# Reshaping a nanobody against a Pseudomonadaceae transcriptional regulator

A lysine, long and positively charged, sits in a loop just ahead of a hydrophobic run of isoleucine, proline and leucine. It belongs to the target, a transcriptional regulator from Pseudomonadaceae, or possibly one domain of it. The structures and binding outcomes described here were all computed, not measured.

Target sequence: MEQSPIQKAVAVAGSQTALARALGCTPQNVQHMCATGSVPAKHVLKIEASTGVSRTELRPDLYPASSADHAQKIPLECQSEQTGNHAGRASSTGVAQ

Starting nanobody: QVQLQESGGGLVQAGGSLRLSCTASGRTGPIIEMGWFRQAPGKEREFVATVNWVSGRTDYADSVKGRFTISRDNAKNTVYLQMNSLKPEDTAVYYCAARKFTPLGDSNEFAYWGQGTQVTVSS

Residues are numbered sequentially along each chain, without an antibody numbering scheme. Every swap was made in the nanobody, and each mutant was built on and compared with the reference, the best design up to that point. The first reference was the starting nanobody, which the model could not place reliably on the target.

## 1. p.Ile32Phe, p.Pro103Arg and p.Asn108Thr

These swaps, the first in CDR1 and the others in CDR3, were predicted to weaken binding. They added an aromatic ring and a positive charge and exchanged an amide for a hydroxyl. Neither design had a dependable placement, so contacts could not explain the decline.

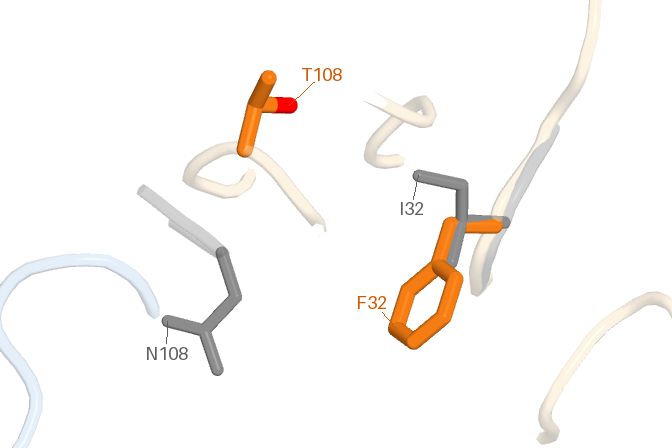
Overlay of p.Asn108Thr and p.Ile32Phe, with old side chains gray, new ones orange and blue reserved for target residues, none close enough to appear here. These views use one predicted model apiece and draw its polar contacts as dashes; the text goes by what most predictions agree on, which may be fewer bonds.

## 2. p.Ile32Tyr, p.Arg57Lys and p.Asn108Asp

Predicted affinity was lower with this combination. CDR1 gained a phenol ring, CDR2 kept its positive charge on a different group, and CDR3 gained an acid. The binding mode remained unresolved.

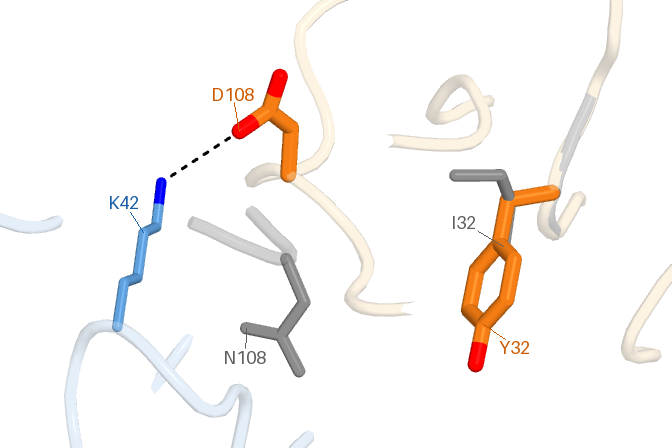
Overlay of p.Ile32Tyr and p.Asn108Asp near the target's Lys42.

## 3. p.Glu33Asp and p.Tyr112Leu

Shortening an acid in CDR1 while replacing a CDR3 tyrosine with leucine was predicted to diminish binding. With no trustworthy complex before or after, the loss could not be traced to either swap.

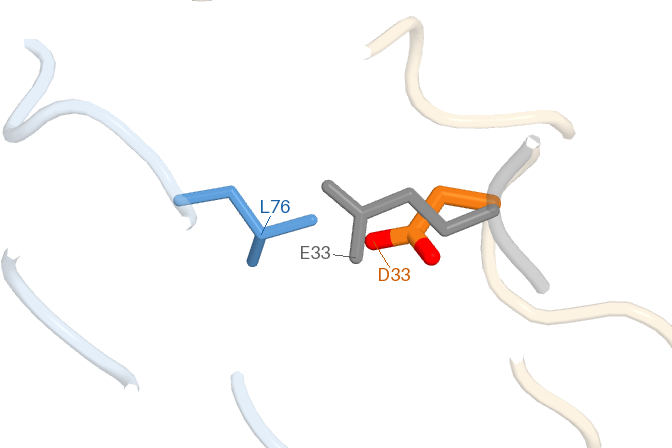
Overlay of p.Glu33Asp near the target's Leu76.

## 4. p.Thr50Tyr, p.Phe101Leu and p.Tyr112Asn

Predicted affinity decreased for this mutant, which added an aromatic ring to CDR2 and removed two from CDR3. Its position on the target was too uncertain to suggest a reason.

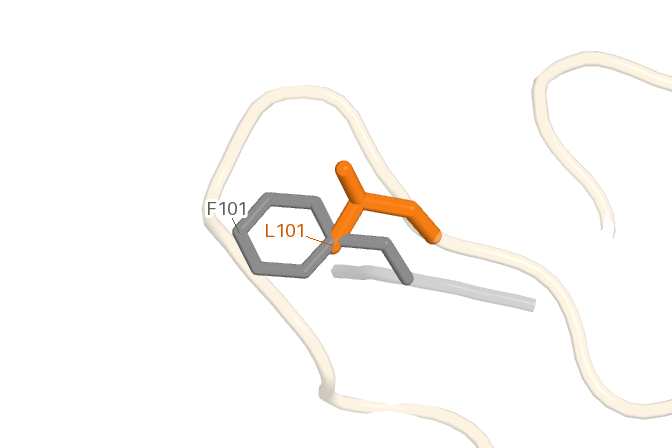
Overlay of p.Phe101Leu, with no target residue close enough to appear.

## 5. p.Ile32Val, p.Phe101Pro and p.Thr102Ile

Together, these swaps were predicted to be damaging. Valine trimmed a CDR1 side chain, while proline restricted the CDR3 backbone beside a newly hydrophobic isoleucine. No reliable contacts emerged to interpret.

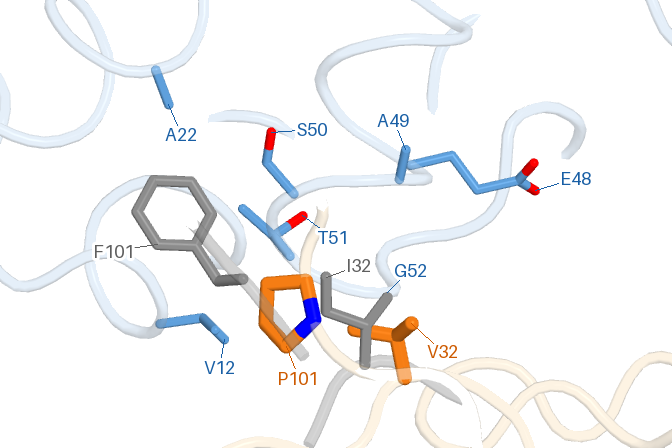
p.Phe101Pro and p.Ile32Val with the target's Val12, Ala22 and Glu48 to Gly52.

## 6. p.Val54Glu, p.Ser55Met and p.Pro103Ala

This mutant was predicted to bind more weakly than the reference. It placed an acid and a flexible hydrophobic chain in CDR2 and removed a proline constraint from CDR3, but the model still found no convincing fit.

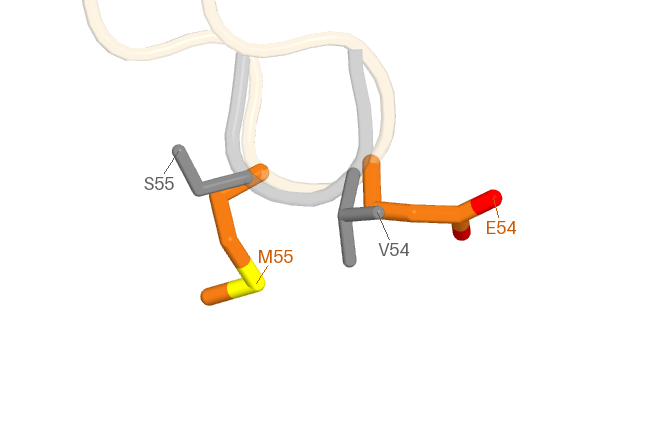
Overlay of p.Val54Glu and p.Ser55Met, with no target residue close enough to appear.

## 7. p.Pro30Ser, p.Ile32Val and p.Ser55Arg

Two swaps in CDR1 and a new arginine in CDR2 lowered predicted affinity. Once more, there was no secure binding mode to explain why, and the starting nanobody remained the reference.

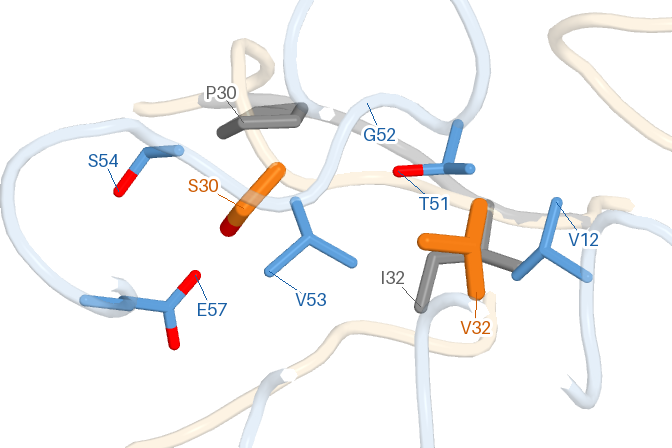
Overlay of p.Ile32Val and p.Pro30Ser near the target's Val12, Thr51 to Ser54 and Glu57.

## 8. p.Pro103Thr, p.Asp106Pro and p.Ser107Trp

These CDR3 swaps were predicted to strengthen binding greatly. A defined complex appeared, with the binder's Trp107 lying against the target's helical residues Ala22, Lys46, Ala49 and Ser50. A broad indole ring suits such a surface because it can cover small side chains and the hydrocarbon stem of a lysine.

The binder's Thr103 rested against the target's Ala18 and Arg21. Pro106 made no persistent contact, though it may have helped shape the loop. No swap was tested alone, so the gain belonged to the set. All three were carried forward in the new reference.

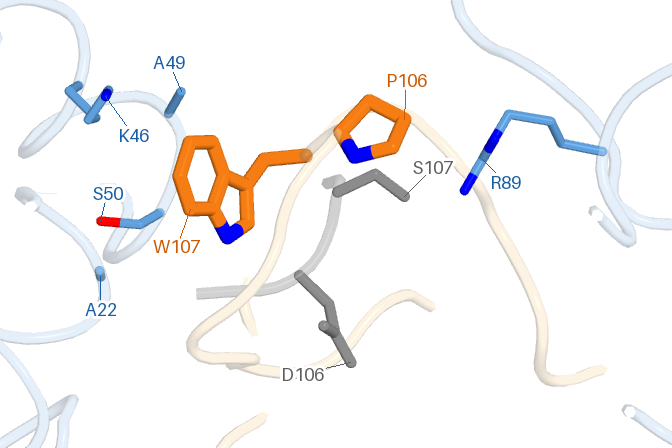
p.Ser107Trp and p.Asp106Pro with the target's Ala22, Lys46, Ala49, Ser50 and Arg89.

## 9. p.Arg57Ser and p.Phe101Trp

Predicted affinity fell sharply with this pair, and the defined binding mode was lost. In the reference, Arg57 of CDR2 formed salt bridges with the target's Glu48 and Asp69, which a short, neutral serine could not reproduce. Phe101 of CDR3 nestled against the target's Ala13, Ala18, Ala22, Ser50 and Thr51, where tryptophan may have been too bulky. Either swap could have caused the loss.

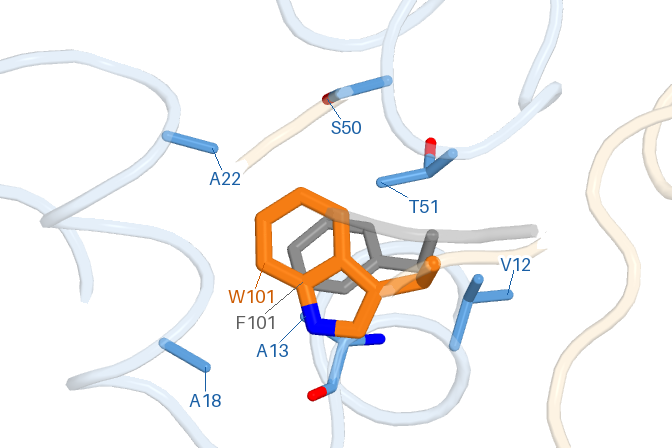
Overlay of p.Phe101Trp with the target's Val12, Ala13, Ala18, Ala22, Ser50 and Thr51.

## 10. p.Ile32Phe and p.Arg57Gln

This combination was predicted to be severely damaging. The reference's Ile32 lay against the target's Thr51, where a rigid phenyl ring may have fitted poorly. Glutamine at binder position 57 could still donate hydrogen bonds but lacked the charge to pair with the target's Glu48 and Asp69. As in mutant 9, no reliable complex remained, and the removal of Arg57 was confounded by a second swap.

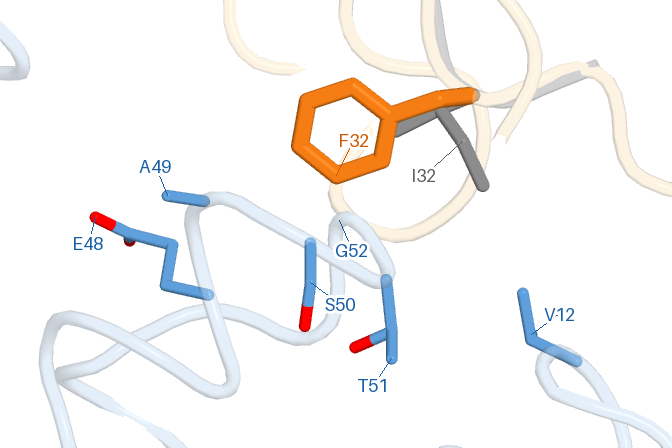
Overlay of p.Ile32Phe with the target's Val12 and Glu48 to Gly52.

## 11. p.Arg99Leu, p.Pro106Gly and p.Phe110Tyr

These CDR3 swaps were predicted to weaken binding substantially, and the mutant could no longer be placed with confidence. The reference's Arg99 hydrogen-bonded to the backbone of the target's Ala49, something a leucine side chain cannot do. Glycine may have loosened the loop at position 106, where proline had no lasting target contact.

The binder's Phe110 leaned on the target's Lys73 and made backbone-to-backbone hydrogen bonds with the target's Ile74 and Leu76. Tyrosine could in principle keep those bonds, but its hydroxyl would need room and a polar partner.

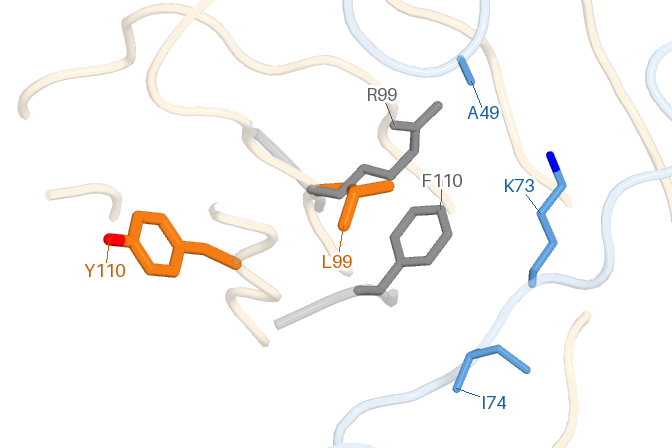
Overlay of p.Phe110Tyr and p.Arg99Leu with the target's Ala49, Lys73 and Ile74.

## 12. p.Ser55Gly, p.Thr103Leu and p.Trp107Pro

Predicted affinity was far lower for this mutant, which had no dependable placement. Ser55 of CDR2 had only grazed the target's Gly52 and Ser54, whereas Thr103 had rested on the target's Ala18 and Arg21. Proline at binder position 107 removed the large ring covering the target's Ala22, Lys46, Ala49 and Ser50. That lost surface was a plausible cause, although the other swaps could have contributed.

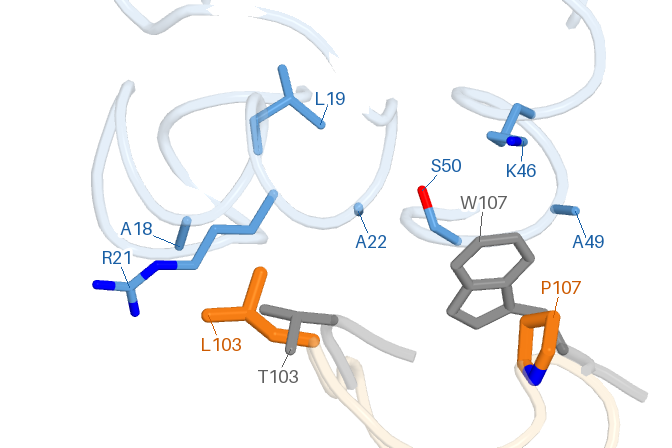
Overlay of p.Trp107Pro and p.Thr103Leu with the target's Ala18, Leu19, Arg21, Ala22, Lys46, Ala49 and Ser50.

## 13. p.Asn52Gln and p.Val54His

Enlarging these CDR2 residues was predicted to diminish binding, though a defined complex survived. The binder's Asn52 had sat against the target's Gly52, while the longer glutamine only brushed that glycine and the target's Lys73. The binder's Val54 had contacted the target's Gly52 and Val53, but histidine met the target's Val12 instead. The shift suggested that compact side chains fitted this target loop more closely.

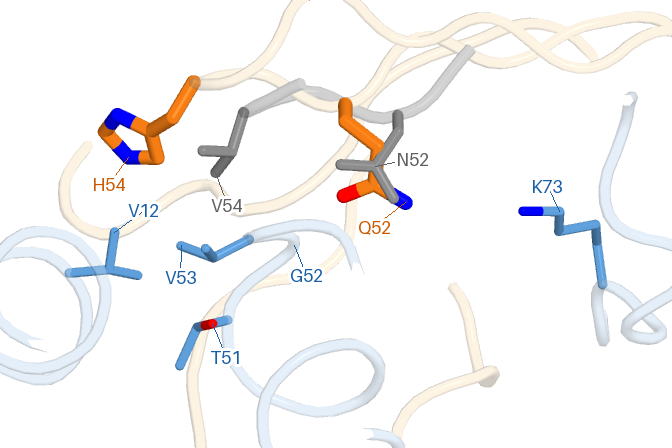
p.Val54His and p.Asn52Gln with the target's Val12, Thr51, Gly52, Val53 and Lys73.

## 14. p.Thr50Gly, p.Phe101Gln and p.Asn108Asp

A steep decrease in predicted affinity followed these swaps, and the binding mode became uncertain. Thr50 of CDR2 had made only glancing contact with the target's Lys73. Glutamine at binder position 101 replaced the ring on the alanine-rich helical patch with a polar amide, probably a poor match.

The reference's Asn108 hydrogen-bonded to the backbone of the target's Gln72 and paired its own backbone with the target's Ile74. Aspartate has a similar shape but lacks the side-chain donor, which may also have mattered.

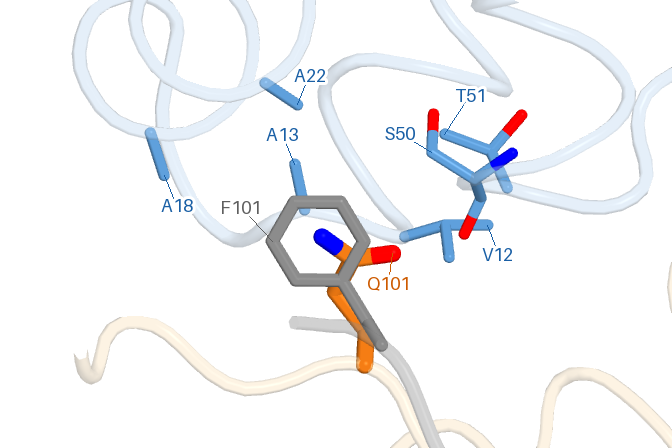
Overlay of p.Phe101Gln with the target's Val12, Ala13, Ala18, Ala22, Ser50 and Thr51.

## 15. p.Asn52Ile and p.Pro106Ile

Introducing these isoleucines was predicted to be highly damaging, and no convincing complex remained. A branched side chain may have fitted poorly where the binder's Asn52 met the target's Gly52. Pro106 had no stable contact to lose, so any effect there might have come through CDR3 shape. Mutant 11 was consistent with that idea but did not isolate the proline either.

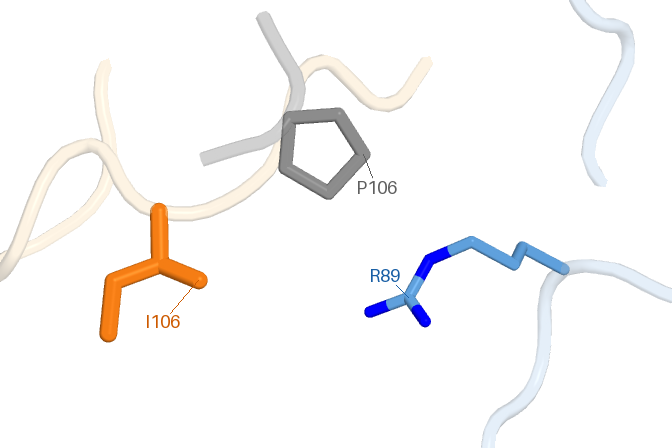
Overlay of p.Pro106Ile near the target's Arg89.

## 16. p.Asp59Glu and p.Thr103Arg

This pair was predicted to weaken binding markedly, leaving the nanobody without a reliable placement. Asp59 of CDR2 had pressed against the target's Lys73 and formed a salt bridge with it. Glutamate kept the charge, but its extra length may have spoiled the geometry. At binder position 103, arginine brought bulk and positive charge to a spot beside the target's Ala18 and Arg21. Crowding would also fit the leucine result in mutant 12, though neither swap stood alone.

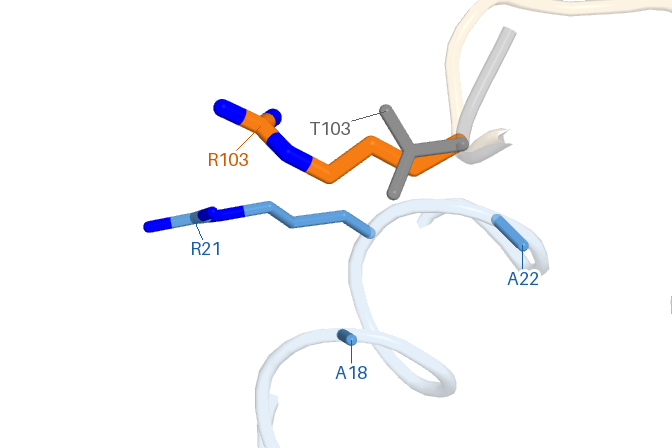
Overlay of p.Thr103Arg with the target's Ala18, Arg21 and Ala22.

## 17. p.Pro30Ser and p.Ile32Val

These CDR1 swaps were predicted to boost binding. The binder's Pro30 had rested on the target's Val12, which serine only skimmed. Yet the smaller Val32 contacted the target's Ser50 as well as Thr51. Elsewhere, the binder's Phe101 reached the target's Leu19, and its Val54 gained the target's Lys8 while losing Gly52. The trimmed loop may have let the nanobody settle more closely against the helices.

Both swaps were kept. They had also appeared in mutant 7, where predicted affinity fell, but that mutant carried p.Ser55Arg and lacked the remodelled CDR3. Their value therefore seemed to depend on context.

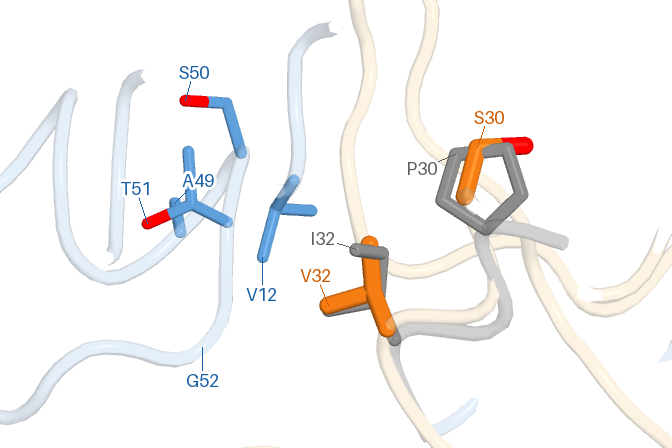
p.Ile32Val and p.Pro30Ser with the target's Val12 and Ala49 to Gly52.

## The resulting design

Mutant 17 was the best overall, combining p.Pro30Ser, p.Ile32Val, p.Pro103Thr, p.Asp106Pro and p.Ser107Trp. Its predicted affinity was far higher than that of the starting nanobody, although the modelled interface was only moderately confident.

Final nanobody: QVQLQESGGGLVQAGGSLRLSCTASGRTGSIVEMGWFRQAPGKEREFVATVNWVSGRTDYADSVKGRFTISRDNAKNTVYLQMNSLKPEDTAVYYCAARKFTTLGPWNEFAYWGQGTQVTVSS

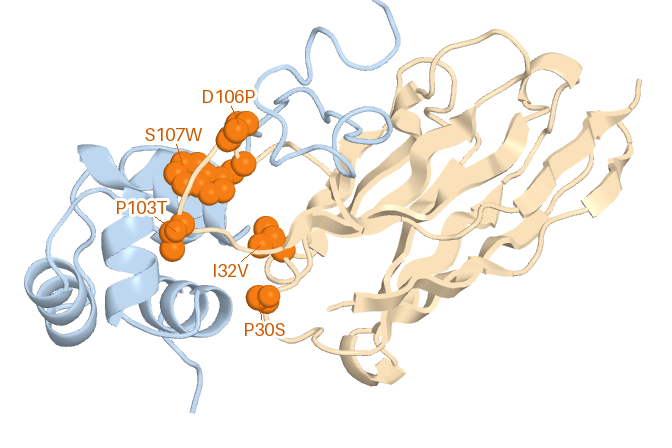
The whole final complex, with the target pale blue, the binder pale orange and side chains that differ from the start as orange spheres.

## What the predictions favored

On the target's helices, the predictions favored aromatic rings from CDR3: Phe101 on the patch around Ala13, Ala18, Leu19 and Ala22, and Trp107 across Ala22, Lys46, Ala49 and Ser50. Compact binder residues surrounded them, with Thr103 by the target's Arg21, Val32 by its Ser50 and Thr51, and Val54 by its Lys8 and Val53.

The target's Lys73 was met by acids, the binder's Glu33 and Asp59, and flanked by the binder's Phe37, Phe47 and Phe110. The binder's Asn108 and Phe110 hydrogen-bonded to the backbone of the same loop, while its Glu109 and framework Phe37 and Trp113 covered the target's Ile74 to Leu76. Arginines supplied further polar anchors, binder Arg57 pairing with the target's Glu48 and binder Arg99 bonding to the backbone of the target's Ala49.

The predictions disfavored mutants that removed those arginines, replaced the rings at binder positions 101 and 107, enlarged residues 32, 52, 54, 59 or 103, or gave up Pro106. Because every mutant combined swaps, these preferences were inferences from groups of changes, and whether any design really binds remained unknown.